# Tuning an antibody against ribosomal protein eS6

The starting design is an antibody Fv that sits across a short helix and the N-terminus of its target, small ribosomal subunit protein eS6 from unclassified Halobacteriales. All structures and binding changes here come from computational prediction, not measurement.

Target: MAEFQIVVGDPSDGTTYQLEIDGQDANRFIGRSLGEEVDGDAIGLSGATLELTGGSDTAGRPMRADVHSPDTESILVTGGTGYQPARDGERSRVTVRGAEISDETRQINVKVASDDVDVAAVLGDGDDGSDDE

Starting design: VH: EVQLQESGPSLVKPSQTLSLTCSVTGDSINRHEWSWIRKFPGNKLEYMGYILFRGRISYHPSLKSRISITRDTSKNQYYLQLNSVTTEDTATYYCARQSDNYWGQGTSVTVSS VL: DIVLTQSPATLSVTPGDSVSLSCRASQSVDFFLHWYQQKSHESPRLLIKYFRKLASGIPSRFSGSGSGTDFTLSINSVETEDFGMYFCQQSDDDSDTFGGGTKLEIK

The two are predicted to dock like this:
Amino acid sequence: MAEFQIVVGDPSDGTTYQLEIDGQDANRFIGRSLGEEVDGDAIGLSGATLELTGGSDTAGRPMRADVHSPDTESILVTGGTGYQPARDGERSRVTVRGAEISDETRQINVKVASDDVDVAAVLGDGDDGSDDE
Amino acid sequence: EVQLQESGPSLVKPSQTLSLTCSVTGDSINRHEWSWIRKFPGNKLEYMGYILFRGRISYHPSLKSRISITRDTSKNQYYLQLNSVTTEDTATYYCARQSDNYWGQGTSVTVSS
Amino acid sequence: DIVLTQSPATLSVTPGDSVSLSCRASQSVDFFLHWYQQKSHESPRLLIKYFRKLASGIPSRFSGSGSGTDFTLSINSVETEDFGMYFCQQSDDDSDTFGGGTKLEIK
């Protein structure tokens, strides 16, 4: 079954949080695509929504929002992340991960899309406040 | 290699508490989802409950009033406690990390006077 | 509770036949439907995850299809090691309900 690292960005103060989820918590994300929203209940943020902004697979391949697939695909690109053309307009085939979350996904980046939730109260001190730095 | 092994009594009297232990070797139980599943006579499976890597627990609703799943990470063991058993609880009990196909061999428990 | 109904209860076939096993959910489980095999004297084994994805080490003669409430496990050219019990399971809610099972037996 799926196991994910969730990277949560809070745009209200620029803070980032990291979570490890699997099992039923992870199931809430499978089948969603980059650009879609997931209910914040999936990570304990009741009343918030989370926007899927990016991610990578277990091999470290970045996900591309414009590839509508849960699988890897070979596509022709002229530029963008991970490709620097030798000449203007030169294309290359690269293998990318599609935009849909699957059990082959490893990292999911989200941002909090609602501004009515106290994210720090839920995620900030939570389960390891013993690390006082 | 990850290995799971169930241990506990093979016979329990009605109204008593069934207590089982799952001993895990080859990986730490403070990661992944770990579950208890039972098979009744007649080959019916029931998912009883699970414990997640952060210690979150969920139980099947039909068992919620009498089931407890706990763990001891220092012993790398997790436990099933089922209170107030009846003959309907006679089954083979499995511990599992089923998403990766790691199962115990199962332990047969009979509830009888 | 989500109820999973498997049919038929028993399926008798000759090795080499192709078969389909049905699982119907009482409400949508989206794609959170999984298939397990249990042979005599063995623990259950995950075959198909997320209704269509082959679990690691599972032969390609197994496949899954369906959506929402109606799911199918297919075995192309049944082999002698395939006889046993087959269960569907849902993980859409925390009850993680199993179906009642289909027995695949030699004709």

Binder residues carry H: for the heavy chain or L: for the light chain, and target residues have no prefix. Numbering is sequential along each chain, not by an antibody scheme.

On the helix, Gln24 rests against H:Tyr50 and hydrogen-bonds with CDR-L3, while Asp25 pairs with H:Arg56. CDR-L1 covers Asn27 and the nearby loop residue Ile30. Met1 lies between the two chains, and lysines in and beside CDR-L2 meet the acidic Asp103 and Glu104.

Each variant is made from, and compared with, the incumbent: the best design so far.

## The heavy-chain loops

H:Gln98Ala trims a CDR-H3 residue that has no steady contact with the target. For this binder, the mutation is predicted to hinder binding. The variant cannot be placed reliably, and the contacts do not explain the loss.

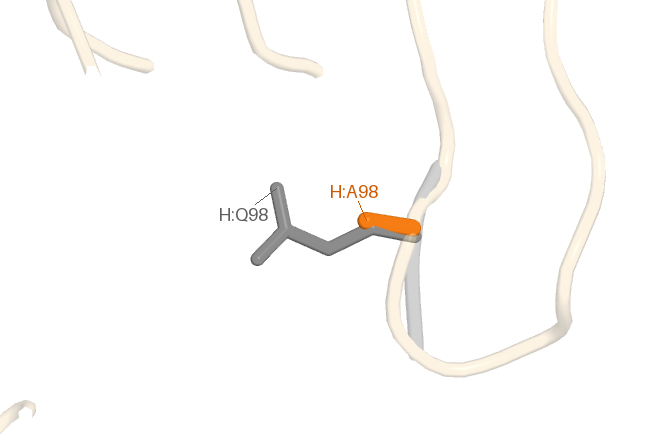
H:Gln98Ala overlaid on the earlier pose, with the old side chain gray and the new one orange; target residues, blue in close-ups, are too distant to appear. These views use one predicted model apiece and draw its polar contacts as dashes; the text goes by what most predictions agree on, which may be fewer bonds.

H:Ser99Asp changes a residue that lies against Met1 and shares a backbone hydrogen bond with it. Set against the incumbent, its predicted affinity comes out behind. No dependable pose emerges, but a larger, charged group may be hard to accommodate beside the methionine side chain.

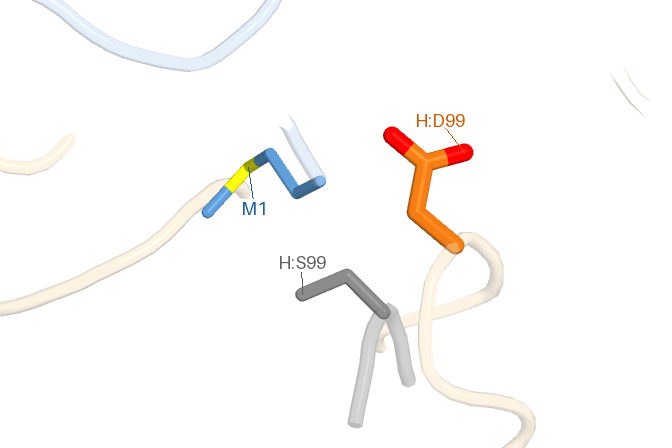
H:Ser99Asp beside target Met1.

H:Arg54Ile/L:Asp93Ser replaces an arginine with no steady partner and an aspartate whose backbone hydrogen-bonds to Gln24. The pair destabilizes the modelled complex. With the geometry uncertain, neither mutation can be singled out.

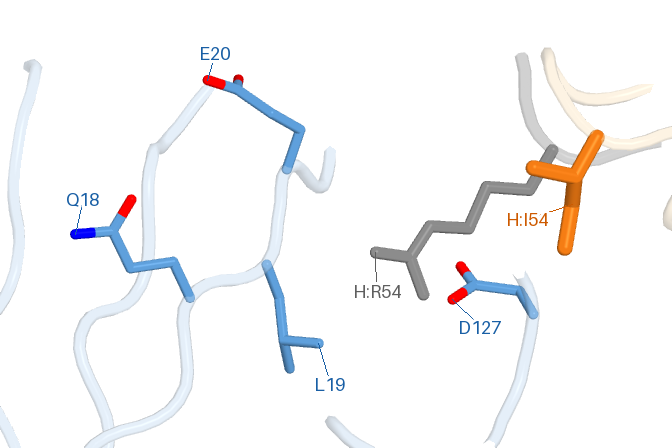
H:Arg54Ile overlaid on the earlier pose, near target Gln18, Leu19, Glu20 and Asp127.

H:Phe53His puts a more polar ring where phenylalanine touches Ile21. The variant is predicted to be affinity-lowering. Its pose is unresolved; histidine may give up hydrophobic contact without finding a polar partner in return.

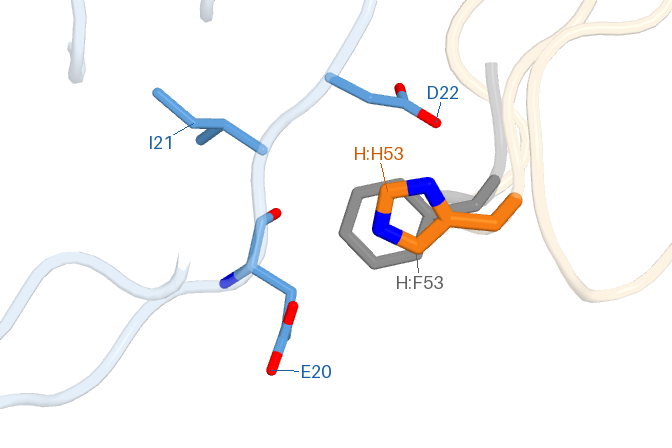
H:Phe53His overlaid on the earlier pose, near target Glu20, Ile21 and Asp22.

## CDR-L1 and Ile30

L:Phe31Lys, still on the starting design, replaces a ring lying over Ile30 and Gly31. The computed effect is favorable for binding, and this variant becomes the incumbent. Lysine keeps the Ile30 contact and adds a salt bridge to Glu100. Elsewhere, L:Lys49 settles against Met1 and L:Lys53 loses its packing with Asp103. Lysine probably suits the site because its carbon chain covers a hydrophobic residue while its charged tip reaches an acid.

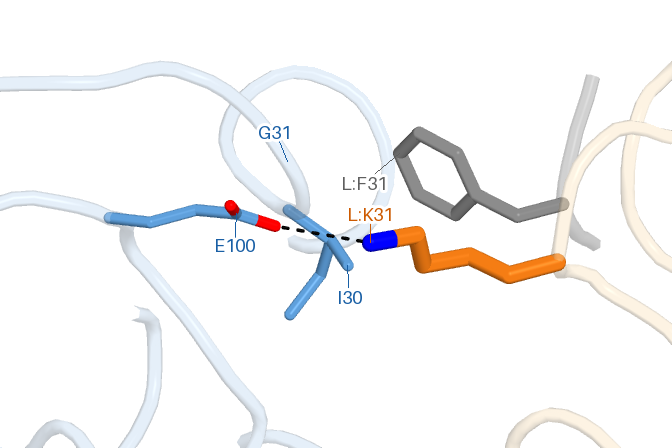
L:Phe31Lys with target Ile30, Gly31 and Glu100.

L:Phe32Tyr adds a hydroxyl to the neighboring ring, which rests on Asn27 and Ile30. For this binder, that is predicted to hinder binding severely. No reliable pose is found, and the hydroxyl may lack either room or a hydrogen-bond partner.

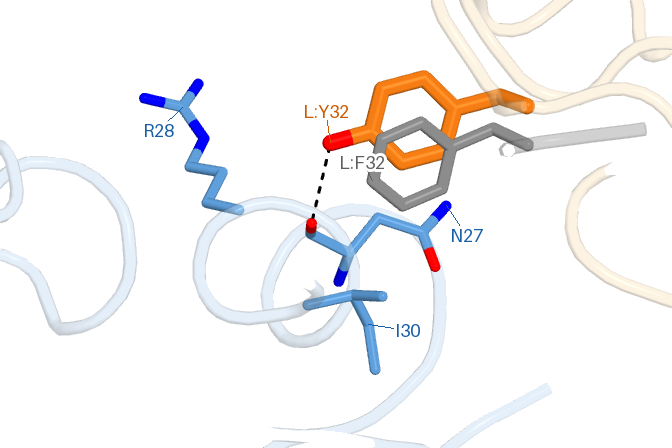
L:Phe32Tyr with target Asn27, Arg28 and Ile30.

## CDR-H2 and the surface around Leu19

H:Arg56Met replaces the arginine that forms a salt bridge with Asp25. Its predicted affinity comes out far behind the incumbent's. The new contacts are uncertain, but losing a positive charge opposite an acid is a plausible cause.

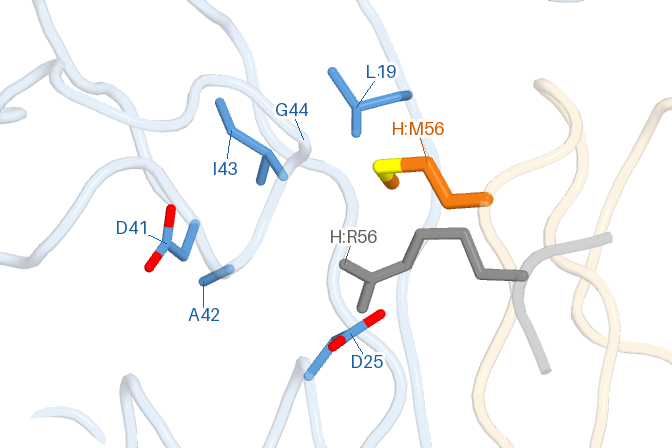
H:Arg56Met with target Leu19, Asp25 and the stretch from Asp41 to Gly44.

H:Phe53Asn/L:His34Ile changes two rings, which in the incumbent touch Leu19 and Met1 respectively. The combination greatly destabilizes the modelled complex and leaves no trustworthy pose. Packing could suffer at either site or both.

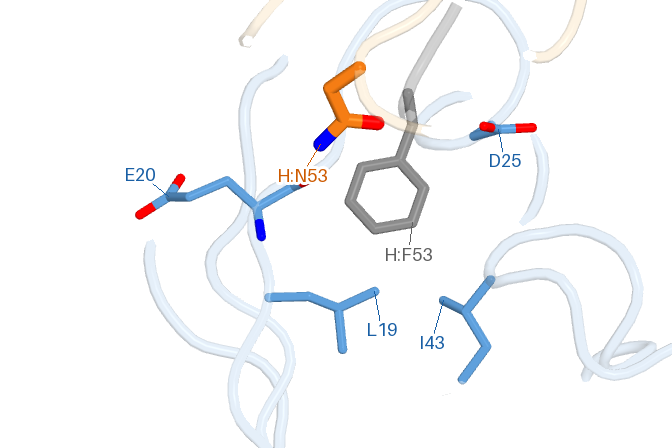
H:Phe53Asn overlaid on the earlier pose, near target Leu19, Glu20, Asp25 and Ile43.

H:Arg54Phe revisits an arginine that now touches Leu123 and Asp127 and hydrogen-bonds to the backbones of Val122 and Leu123. The variant is predicted to be affinity-enhancing and is carried forward. The ring nestles among Leu19, Ile43, Gly44, Val122 and Leu123, a nonpolar patch that probably suits it better than a charged group.

Other contacts shift too. H:Leu52 meets Asp25, and H:Ser99 meets Asp22 but loses its backbone bond to Met1. Both L:Lys49 and L:Lys53 give up salt bridges to Asp103, although L:Lys53 gains a hydrogen bond to its backbone.

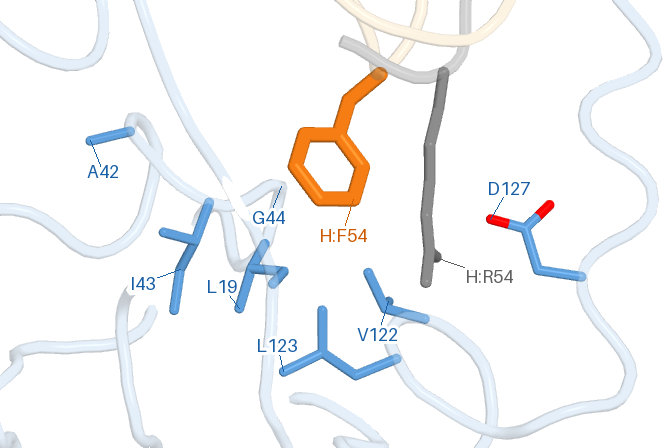
H:Arg54Phe with target residues including Leu19, Ile43, Gly44, Val122 and Leu123.

## CDR-L2 and the target's N-terminus

L:Arg52His replaces an arginine that bridges to Asp103 and Glu104. The computed effect is about neutral for binding, so the incumbent stays. Histidine finds no lasting contact. However, L:Lys53 trades its bond to the Asp103 backbone for a salt bridge with Glu104, and H:Ser99 regains its bond to Met1, which may compensate.

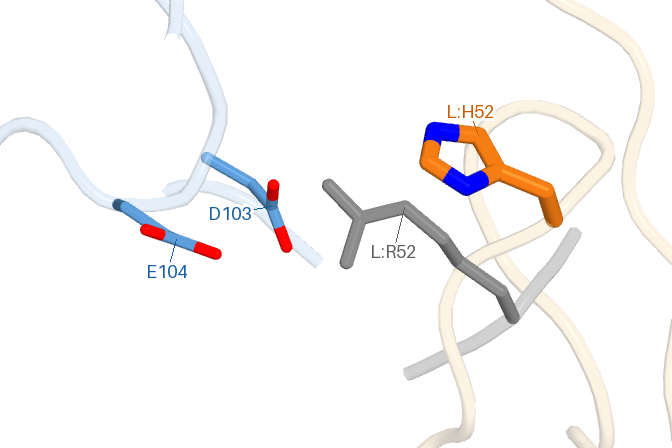
L:Arg52His with target Asp103 and Glu104.

H:Phe54Leu/L:Tyr50Pro alters the ring on the Leu19 patch and a well-connected tyrosine. L:Tyr50 touches Met1, Ala2, Ile30 and Asp103, and hydrogen-bonds to Asn27 and the Ala2 backbone. For this binder, the pair is expected to hinder binding greatly. The variant has no clear placement. Proline could not supply the tyrosine's hydrogen bonds and might distort the loop, though the smaller leucine may also contribute.

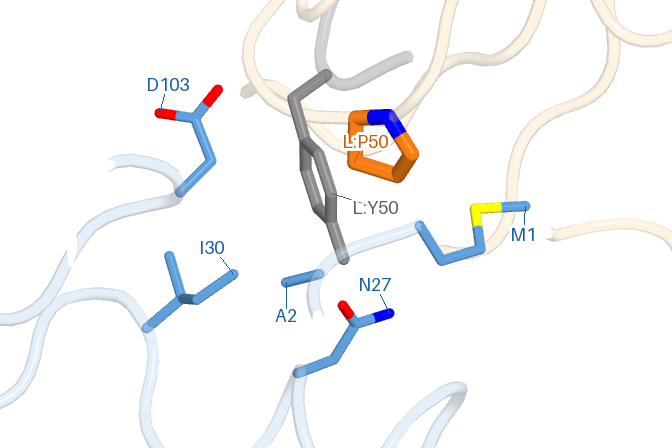
L:Tyr50Pro overlaid on the earlier pose, near target Met1, Ala2, Asn27, Ile30 and Asp103.

L:Lys49Gln/L:Tyr50Asp changes the same tyrosine along with a framework lysine that leans on Met1. Predicted affinity comes out far behind the incumbent's. The pose is again uncertain. Losing the ring and making the site more negative near Asp103 are both plausible costs, but they cannot be separated.

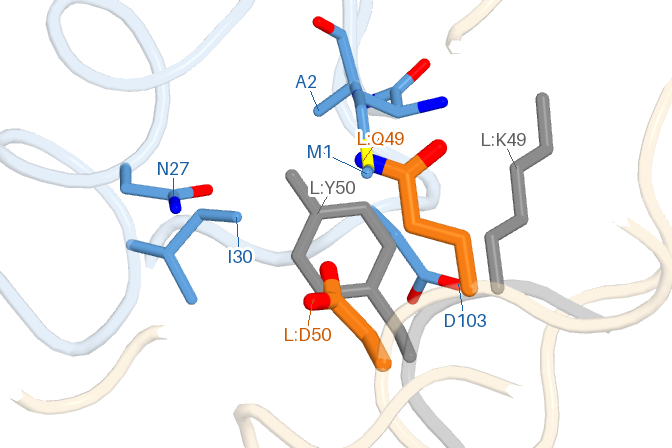
L:Lys49Gln/L:Tyr50Asp overlaid on the earlier pose, near target Met1, Ala2, Asn27, Ile30 and Asp103.

## Along the strand and helix

H:Leu52Asn/H:Phe53Lys replaces two hydrophobic residues, which lie against Asp25 and Leu19 respectively. The pair strongly stabilizes the modelled complex, and the variant becomes the incumbent. H:Asn52 hydrogen-bonds to Asp25, and H:Lys53 to the backbone of Glu20 in the strand. H:Ser99 recovers its bond to Met1, and L:Arg52 gains a salt bridge to Asp71. In exchange, H:Phe54 leaves Leu123, H:Ser99 stops packing against Asp22, and L:Lys53 loses its bond to the Asp103 backbone.

The likely benefit is that exposed target oxygens now have hydrogen-bond donors. Histidine and asparagine can also donate, yet the earlier variants carrying them in place of H:Phe53 fare worse. Lysine's reach, its charge or its new neighbors may therefore matter, and neither mutation can take the credit alone.

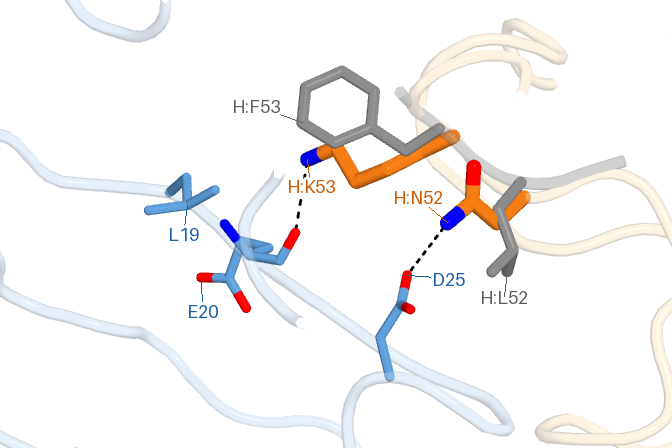
H:Leu52Asn/H:Phe53Lys with target Leu19, Glu20 and Asp25.

L:Ser91Thr adds a methyl group to a residue that hydrogen-bonds to Asn27 and, through its backbone, to Gln24. The variant is predicted to be roughly affinity-preserving and is not kept. Threonine holds both bonds and adds one from its backbone to Asn27, while H:Ser99 packs against Asp22 again. The retained hydroxyl probably explains the tolerance.

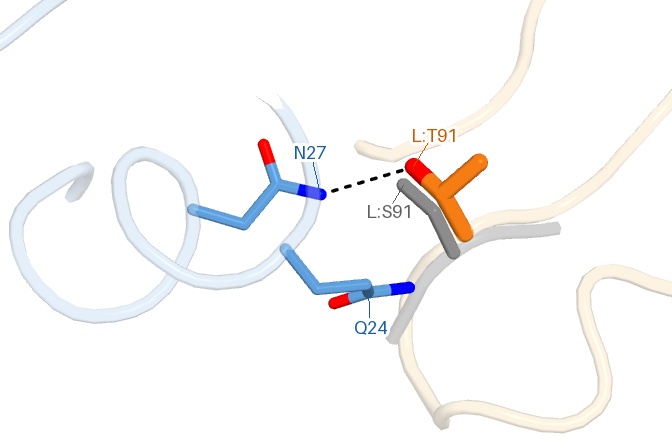
L:Ser91Thr with target Gln24 and Asn27.

## Around Asp103 and Met1

L:Lys53Thr shortens a side chain that now lies against Asp103 and forms a salt bridge with it. The computed effect is about neutral for binding, and lysine stays. Threonine hydrogen-bonds to the same aspartate, apparently an adequate substitute.

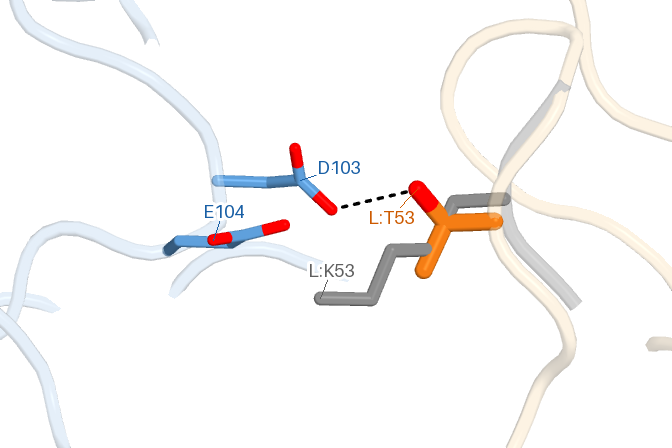
L:Lys53Thr with target Asp103 and Glu104.

H:Gln98Ala returns in the present incumbent, where the glutamine just grazes Met1. It leaves the modelled complex about as stable as before and is not adopted. Alanine makes no steady contact. H:Ser99 loses a hydrogen bond to Asp22, but H:Asp100 no longer sits close to the like-charged Glu3, and these changes may cancel. Since the same mutation sets back the starting design, its effect seems to depend on the surrounding interface.

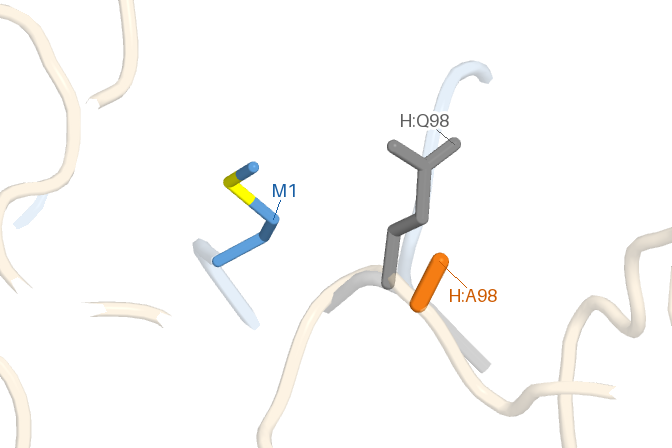
H:Gln98Ala near target Met1.

L:Tyr50Trp enlarges the ring that contacts Met1, Ala2, Asn27, Ile30 and Asp103. For this binder, it is predicted to hinder binding severely. Tryptophan keeps only Ile30 and Asp103, the hydrogen bonds to Ala2 and Asn27 vanish, and L:Lys49 parts from Met1. The site appears to need tyrosine's shape and hydroxyl as well as an aromatic surface.

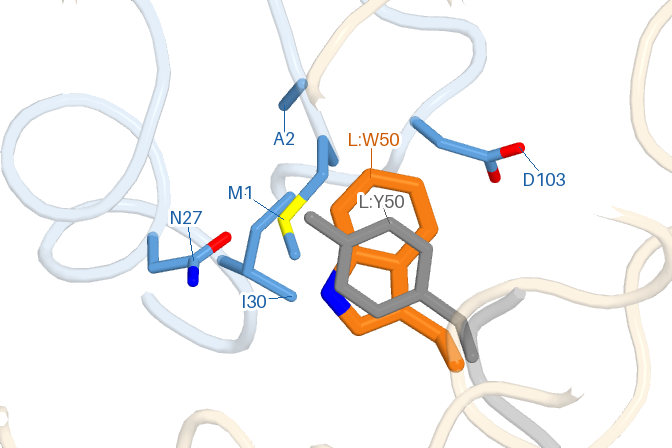
L:Tyr50Trp with target Met1, Ala2, Asn27, Ile30 and Asp103.

## The whole interface

The best design carries H:Leu52Asn/H:Phe53Lys/H:Arg54Phe/L:Phe31Lys. It is predicted to bind far better than the start, with a confidently modelled interface.

Final design: VH: EVQLQESGPSLVKPSQTLSLTCSVTGDSINRHEWSWIRKFPGNKLEYMGYINKFGRISYHPSLKSRISITRDTSKNQYYLQLNSVTTEDTATYYCARQSDNYWGQGTSVTVSS VL: DIVLTQSPATLSVTPGDSVSLSCRASQSVDKFLHWYQQKSHESPRLLIKYFRKLASGIPSRFSGSGSGTDFTLSINSVETEDFGMYFCQQSDDDSDTFGGGTKLEIK

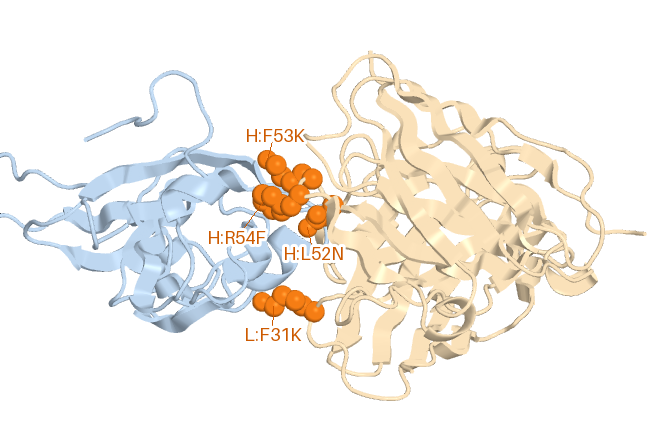
The final complex, with the target pale blue, the binder pale orange and the side chains that differ from the start as orange spheres.

The predictions favor a binder that keeps its hold on the helix and N-terminus. That means L:Tyr50 reaching Ala2 and Asn27, L:Phe32 over Asn27 and Ile30, a small H:Ser99 beside Met1, and serine or threonine at L:91 bonding to Gln24 and Asn27.

Around this core, they favor side chains matched to each patch: phenylalanine at H:54 against Leu19 and Ile43, lysine at L:31 spanning Ile30 and Glu100, and the donors H:Asn52 and H:Lys53 together facing Asp25 and the Glu20 backbone. Salt bridges vary in value. L:Arg52 and L:Lys53 each tolerate the replacement tried, whereas replacing H:Arg56 is very costly while it pairs with Asp25, a contact absent from the final interface.

The predictions argue against replacing L:Tyr50, adding a hydroxyl to L:Phe32 or putting an acid at H:99. At the two light-chain rings, even a swap for another aromatic carries a large predicted penalty.